User: The target is the protein component of ribonuclease P from Actinomycetes: MLPTRHRMTKSSEFRQTVKRGVRTTHADLVIHLRRGCPDSACEQVEGPKVGLIVGKSVGGAVVRHRVSRRLRHAAAELLPKLEPVDRMVIRALPSSSTALSASLRQQLRDGIDRSARRQEPAAERQR

The starting design is a 66-residue minibinder: SEEAYAEAYARAVARQLAREDGRYRYKFEFLSFNPKTRTVEAYIFYLDENGEVILVDARVIPLPPQ

Where do they meet?

Model: The binder lays its strands across a hydrophobic patch formed by target F14, V18 and I53. Around it lie the target's polar T9 and S11 and basic residues including R15, K56 and R91. Every structure described here is a computed model, and every gain, loss or tie is an estimate rather than a measurement. Each mutant is built on and compared with the incumbent, the best design so far.

User: What does V53->Y do?

Model: Binder V53, in a loop, rests against target T9, S11 and F14 and shares a backbone hydrogen bond with T9. The mutant is predicted to bind more weakly. It has no reliable docked position, perhaps because tyrosine is too bulky for this spot.

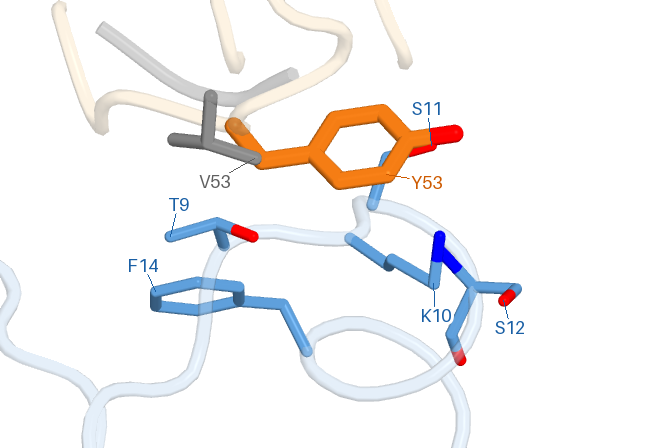
V53->Y is overlaid on the earlier pose, with the old side chain gray, the new one orange, and target T9, K10, S11, S12 and F14 blue. Each close-up shows one of several predicted models, with close polar atoms joined by dashes; some don't hold up in repeat predictions, and the text doesn't count them.

User: And F28->Y?

Model: F28, on the binder's first strand, only grazes target R15. Predicted binding is about the same. Tyrosine grazes R15 too, and new contacts elsewhere, binder E29 with target V18 and binder L47 with target S11, bring no clear benefit.

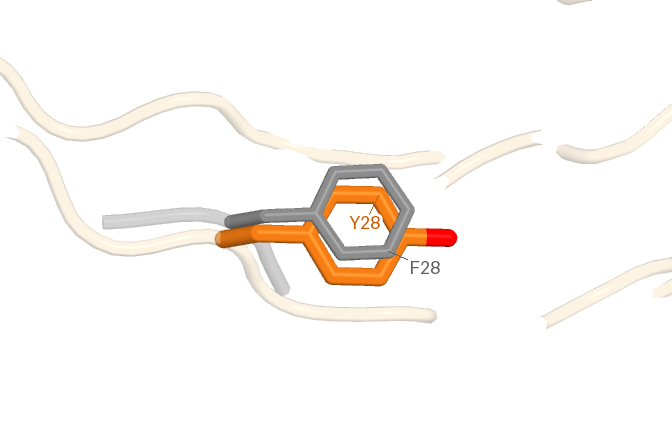
F28->Y is shown with no target residue near enough to draw.

User: What about F45->A?

Model: F45, on the second strand, lies against target F14 and R15. This substitution is a predicted loss. The binder's placement becomes uncertain, probably because alanine's methyl group cannot cover the surface that the ring does.

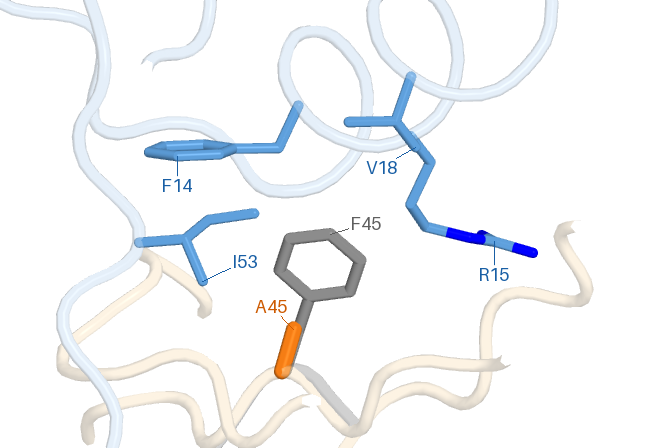
F45->A is overlaid on the earlier pose beside target F14, R15, V18 and I53.

User: How does Y43->L fare?

Model: Y43, on the same strand, touches target V18, I53 and R91 and hydrogen-bonds to H32. The mutant outperforms in silico and becomes the incumbent. Leucine settles against target F14, while binder V53 loses its backbone bond to T9. A smaller, wholly nonpolar side chain may fit the hydrophobic patch more easily.

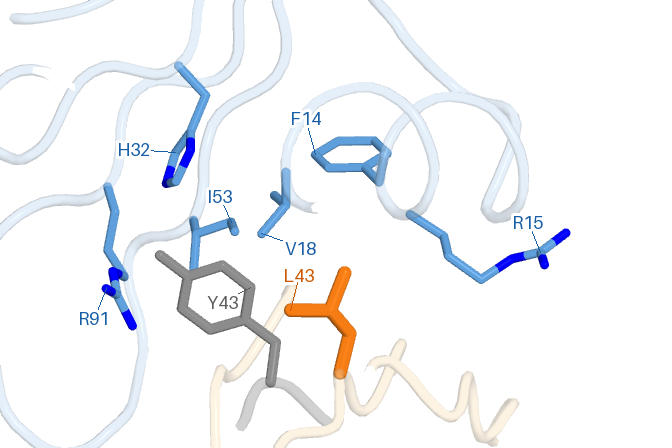
Y43->L is shown with target F14, R15, V18, H32, I53 and R91.

User: What happens with D57->F?

Model: D57, on the third strand, sits against target G55 and hydrogen-bonds to the backbone of K56. The mutant is expected to be a weaker binder. No dependable pose emerges, and a likely cause is that phenylalanine cannot make that hydrogen bond.

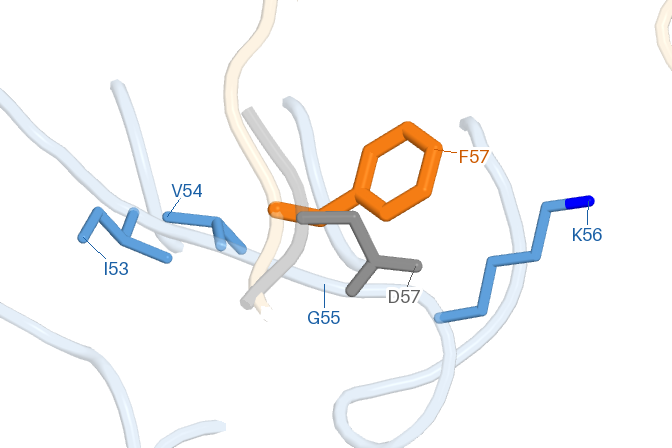
D57->F appears beside target I53, V54, G55 and K56.

User: And Y46->F?

Model: Y46, on the second strand, leans on target K56 and hydrogen-bonds to it. The substitution is neutral in silico. Phenylalanine keeps no lasting target contact, but binder V53 regains its backbone bond and touches target T9 and K10, which may compensate.

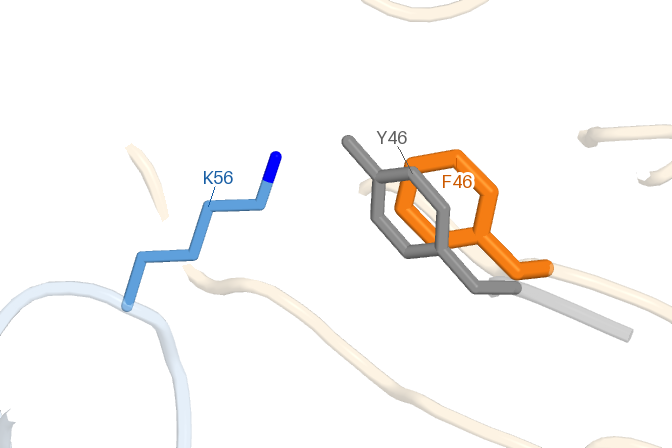
Y46->F is shown with target K56.

User: What does T37->K do?

Model: T37 lies in a binder loop with no persistent target contact. Predicted binding hardly changes. Lysine finds no partner either, which probably explains the tie, although binder E52 and V53 gain hydrogen bonds to target T9.

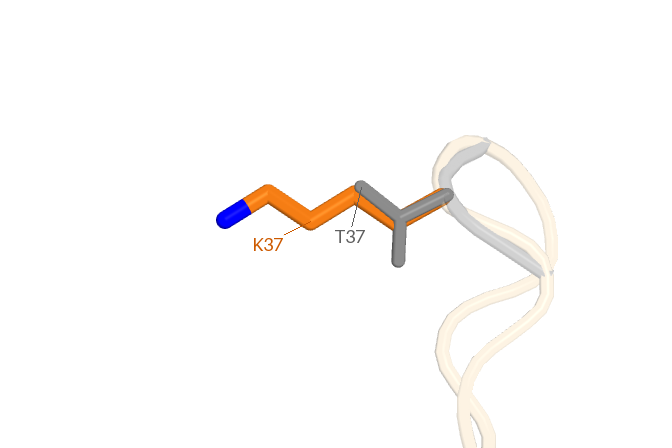
T37->K is shown with the old binder overlaid on the new pose and no target residue in drawing range.

User: How about D57->Q?

Model: The incumbent's aspartate holds target G55 and the K56 backbone. The mutant underperforms in silico. Glutamine merely brushes target I53 and K56, though binder V53 gains contact with T9. Polarity alone seems insufficient, so aspartate's short reach, its charge or both may matter.

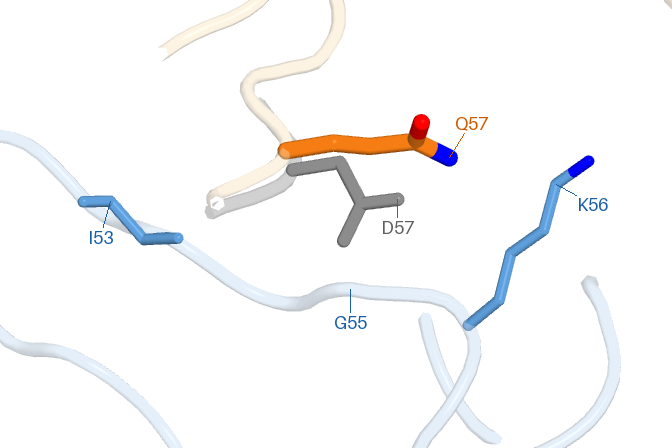
D57->Q appears with target I53, G55 and K56.

User: And R23->E?

Model: Binder R23, a loop residue, has no consistent partner on the target. The computed result is a tie. Glutamate also stays unengaged, suggesting that negative charge alone does little, even against a basic site.

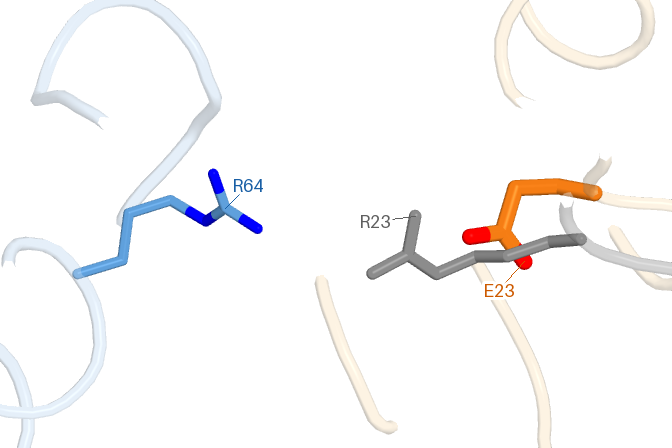
R23->E is shown with target R64.

User: What comes of V56->E?

Model: V56, on the third strand, nestles against target F14 and I53. The mutant is predicted to bind far more weakly. It cannot be placed with confidence, plausibly because burying a carboxylate against nonpolar side chains strips away its water and offers nothing in return.

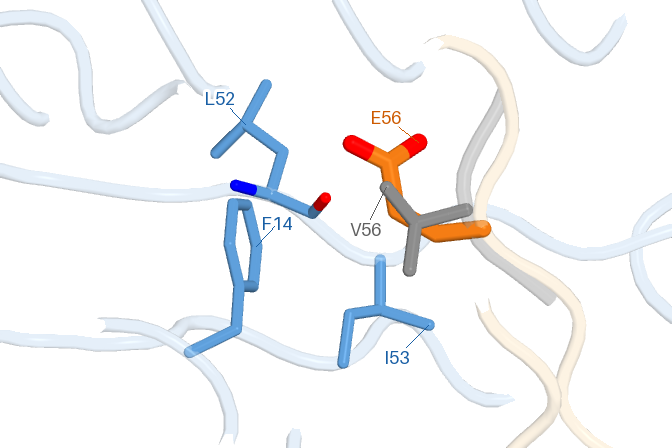
V56->E appears beside target F14, L52 and I53.

User: What about L31->D?

Model: L31, on the first strand, lies along target R15 and K19, and its backbone hydrogen-bonds to K19. The result is a predicted loss. Aspartate forms a salt bridge with K19, and binder E52 and V53 gain contacts with target T9. An exposed ion pair is apparently worth less here than leucine's packing along the hydrocarbon stems of arginine and lysine.

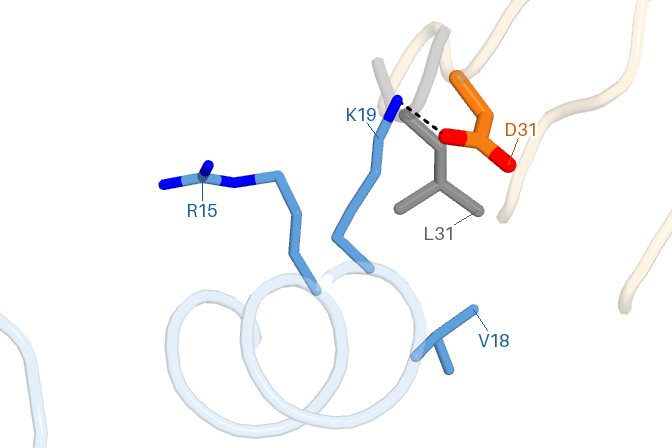
L31->D is shown with target R15, V18 and K19.

User: How does A58->F fare?

Model: A58, on the third strand, scarcely reaches target I53 and R91. This mutant is predicted to bind far more tightly and becomes the incumbent, carrying Y43->L too. The ring lies against R91. It probably fills space that alanine leaves empty, and an aromatic face can attract arginine's flat, positively charged end.

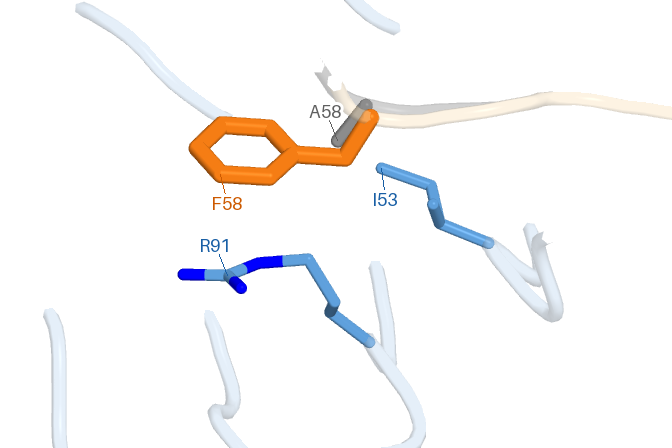
A58->F appears with target I53 and R91.

User: What if L43->Y restores the starting residue?

Model: In this incumbent, binder L43 touches target I53. The reversal is expected to give a weaker binder, so leucine stays. Tyrosine contacts target V18, I53 and R91 and hydrogen-bonds to H32 and R91, but the pose shifts. Among other rearrangements, binder F45 trades target S11 for R15, and binder V56 leaves target F14. Tyrosine's extra contacts may come at the expense of its neighbours' fit.

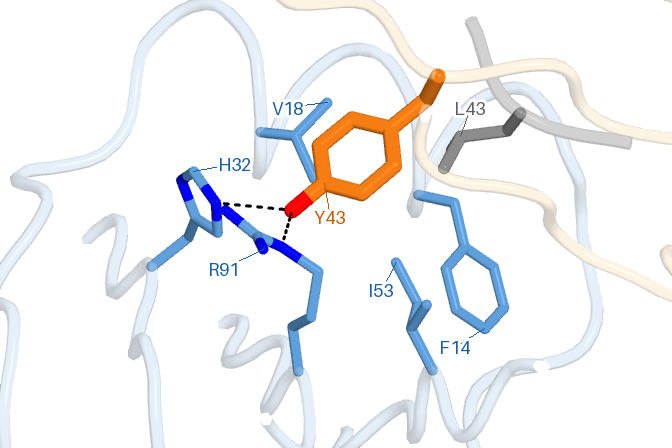
L43->Y is shown with target F14, V18, H32, I53 and R91.

User: And D57->G?

Model: Binder D57 now rests on target K56 and still bonds to its backbone. With glycine, the design is predicted to bind more weakly. Only a glancing contact with target I53 remains at this position, though binder V53 re-engages T9 and K10. As with phenylalanine and glutamine, losing aspartate's hydrogen bond is a likely cause, and glycine may also loosen the strand.

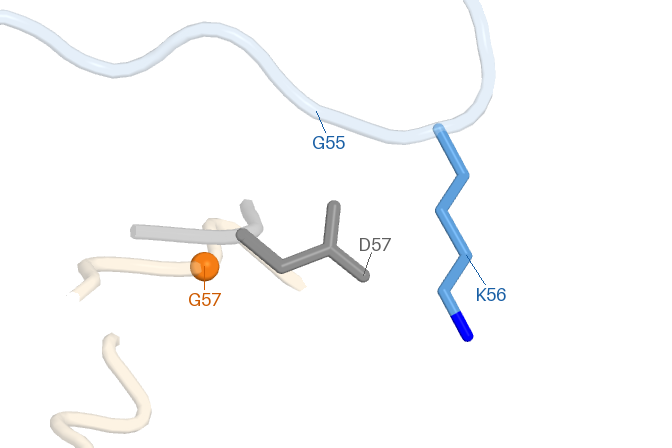
D57->G appears beside target G55 and K56.

User: What does K27->H do?

Model: K27, on the first strand, hydrogen-bonds to target S11. Predicted affinity stays about level. Histidine only skims S11, so that bond probably contributes little.

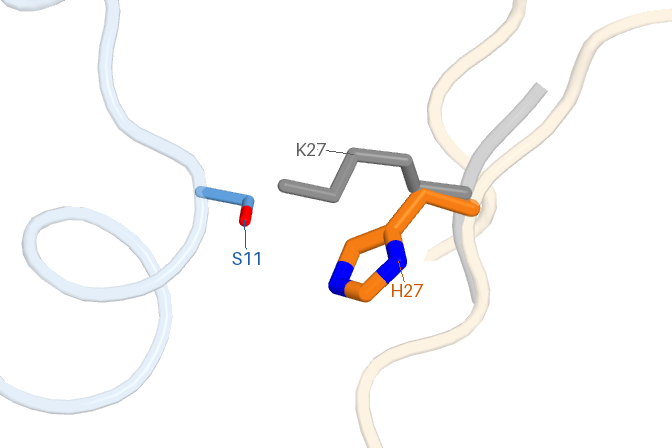
K27->H is shown with target S11.

User: How about V56->M?

Model: Binder V56 still sits against target F14 and I53. The mutant roughly matches the incumbent in silico, and valine is kept. Methionine touches the same pair. Taken with the glutamate result, this suggests that nonpolar character matters more here than exact shape.

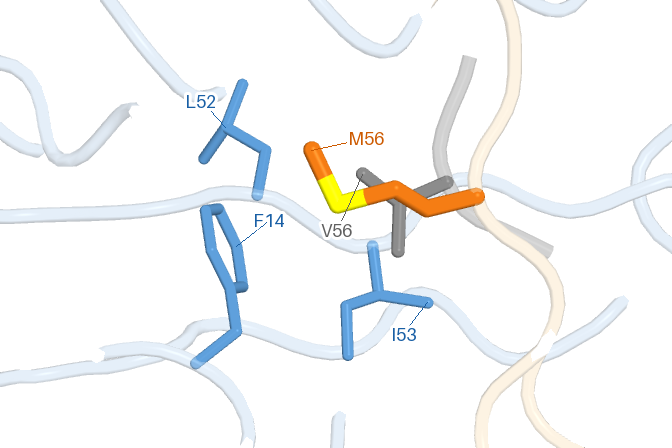
V56->M appears with target F14, L52 and I53.

User: And L55->E?

Model: L55, on the third strand, makes only faint contact with target V54, G55, K56 and R64. The substitution is a predicted gain and joins the incumbent. Glutamate forms a salt bridge with R64. Binder E52 and V53 re-engage target T9, while binder D57 stops packing against K56. Unlike at position 31, the charge probably helps because it finds a partner while sacrificing little packing.

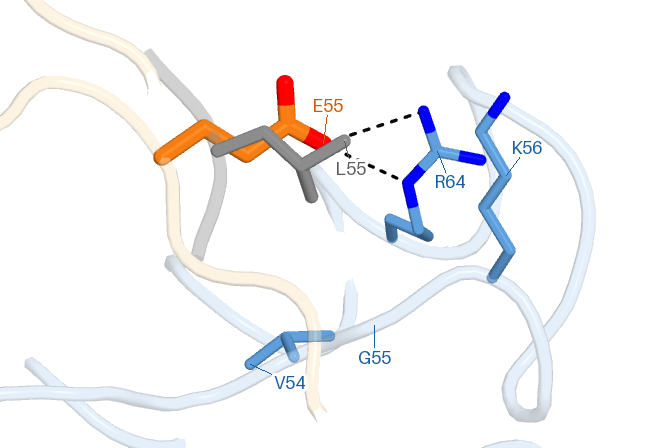
L55->E is shown with target V54, G55, K56 and R64.

User: Which design ranks highest overall?

Model: The one carrying Y43->L, L55->E and A58->F, which is predicted to bind far more tightly than the start and has a confidently modelled interface.

Its sequence is: SEEAYAEAYARAVARQLAREDGRYRYKFEFLSFNPKTRTVEALIFYLDENGEVIEVDFRVIPLPPQ

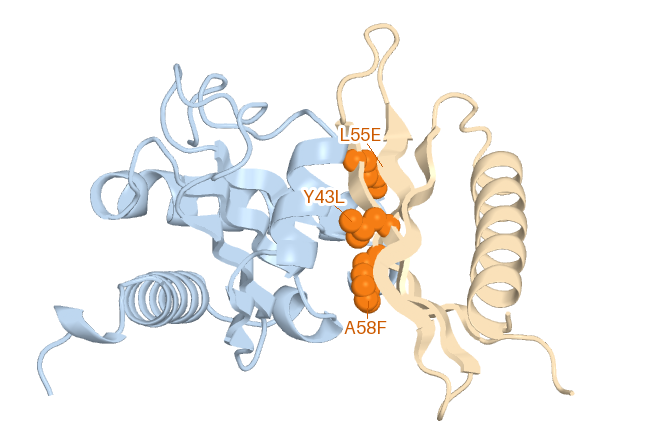
The whole final complex shows the target in pale blue and the binder in pale orange, with side chains that differ from the start as orange spheres.

User: What does this target want from a binder?

Model: The predictions favor a sheet with a nonpolar centre. Binder F45 and V56 cover target F14, with V56 also reaching I53. Position 45 prefers its ring to alanine, while 56 accepts valine or methionine. Around them, the favored choices are an aromatic ring at 58 against target R91, leucine over tyrosine at 43, leucine at 31 along target V18 and K19, and a compact valine at 53 beside target T9.

At the rim, they favor acidic side chains with definite partners: binder E55 with target R64, and binder D57 with the backbone of target K56. Binder D21 and E29 also form modelled salt bridges, with K56 and R15 respectively, though no mutant tests them.

They disfavor an acid in place of hydrophobic packing at 31 and especially 56, a bulky tyrosine at 53, and each replacement tried for D57. Changing the charge at the unengaged loop positions 23 and 37 makes little predicted difference.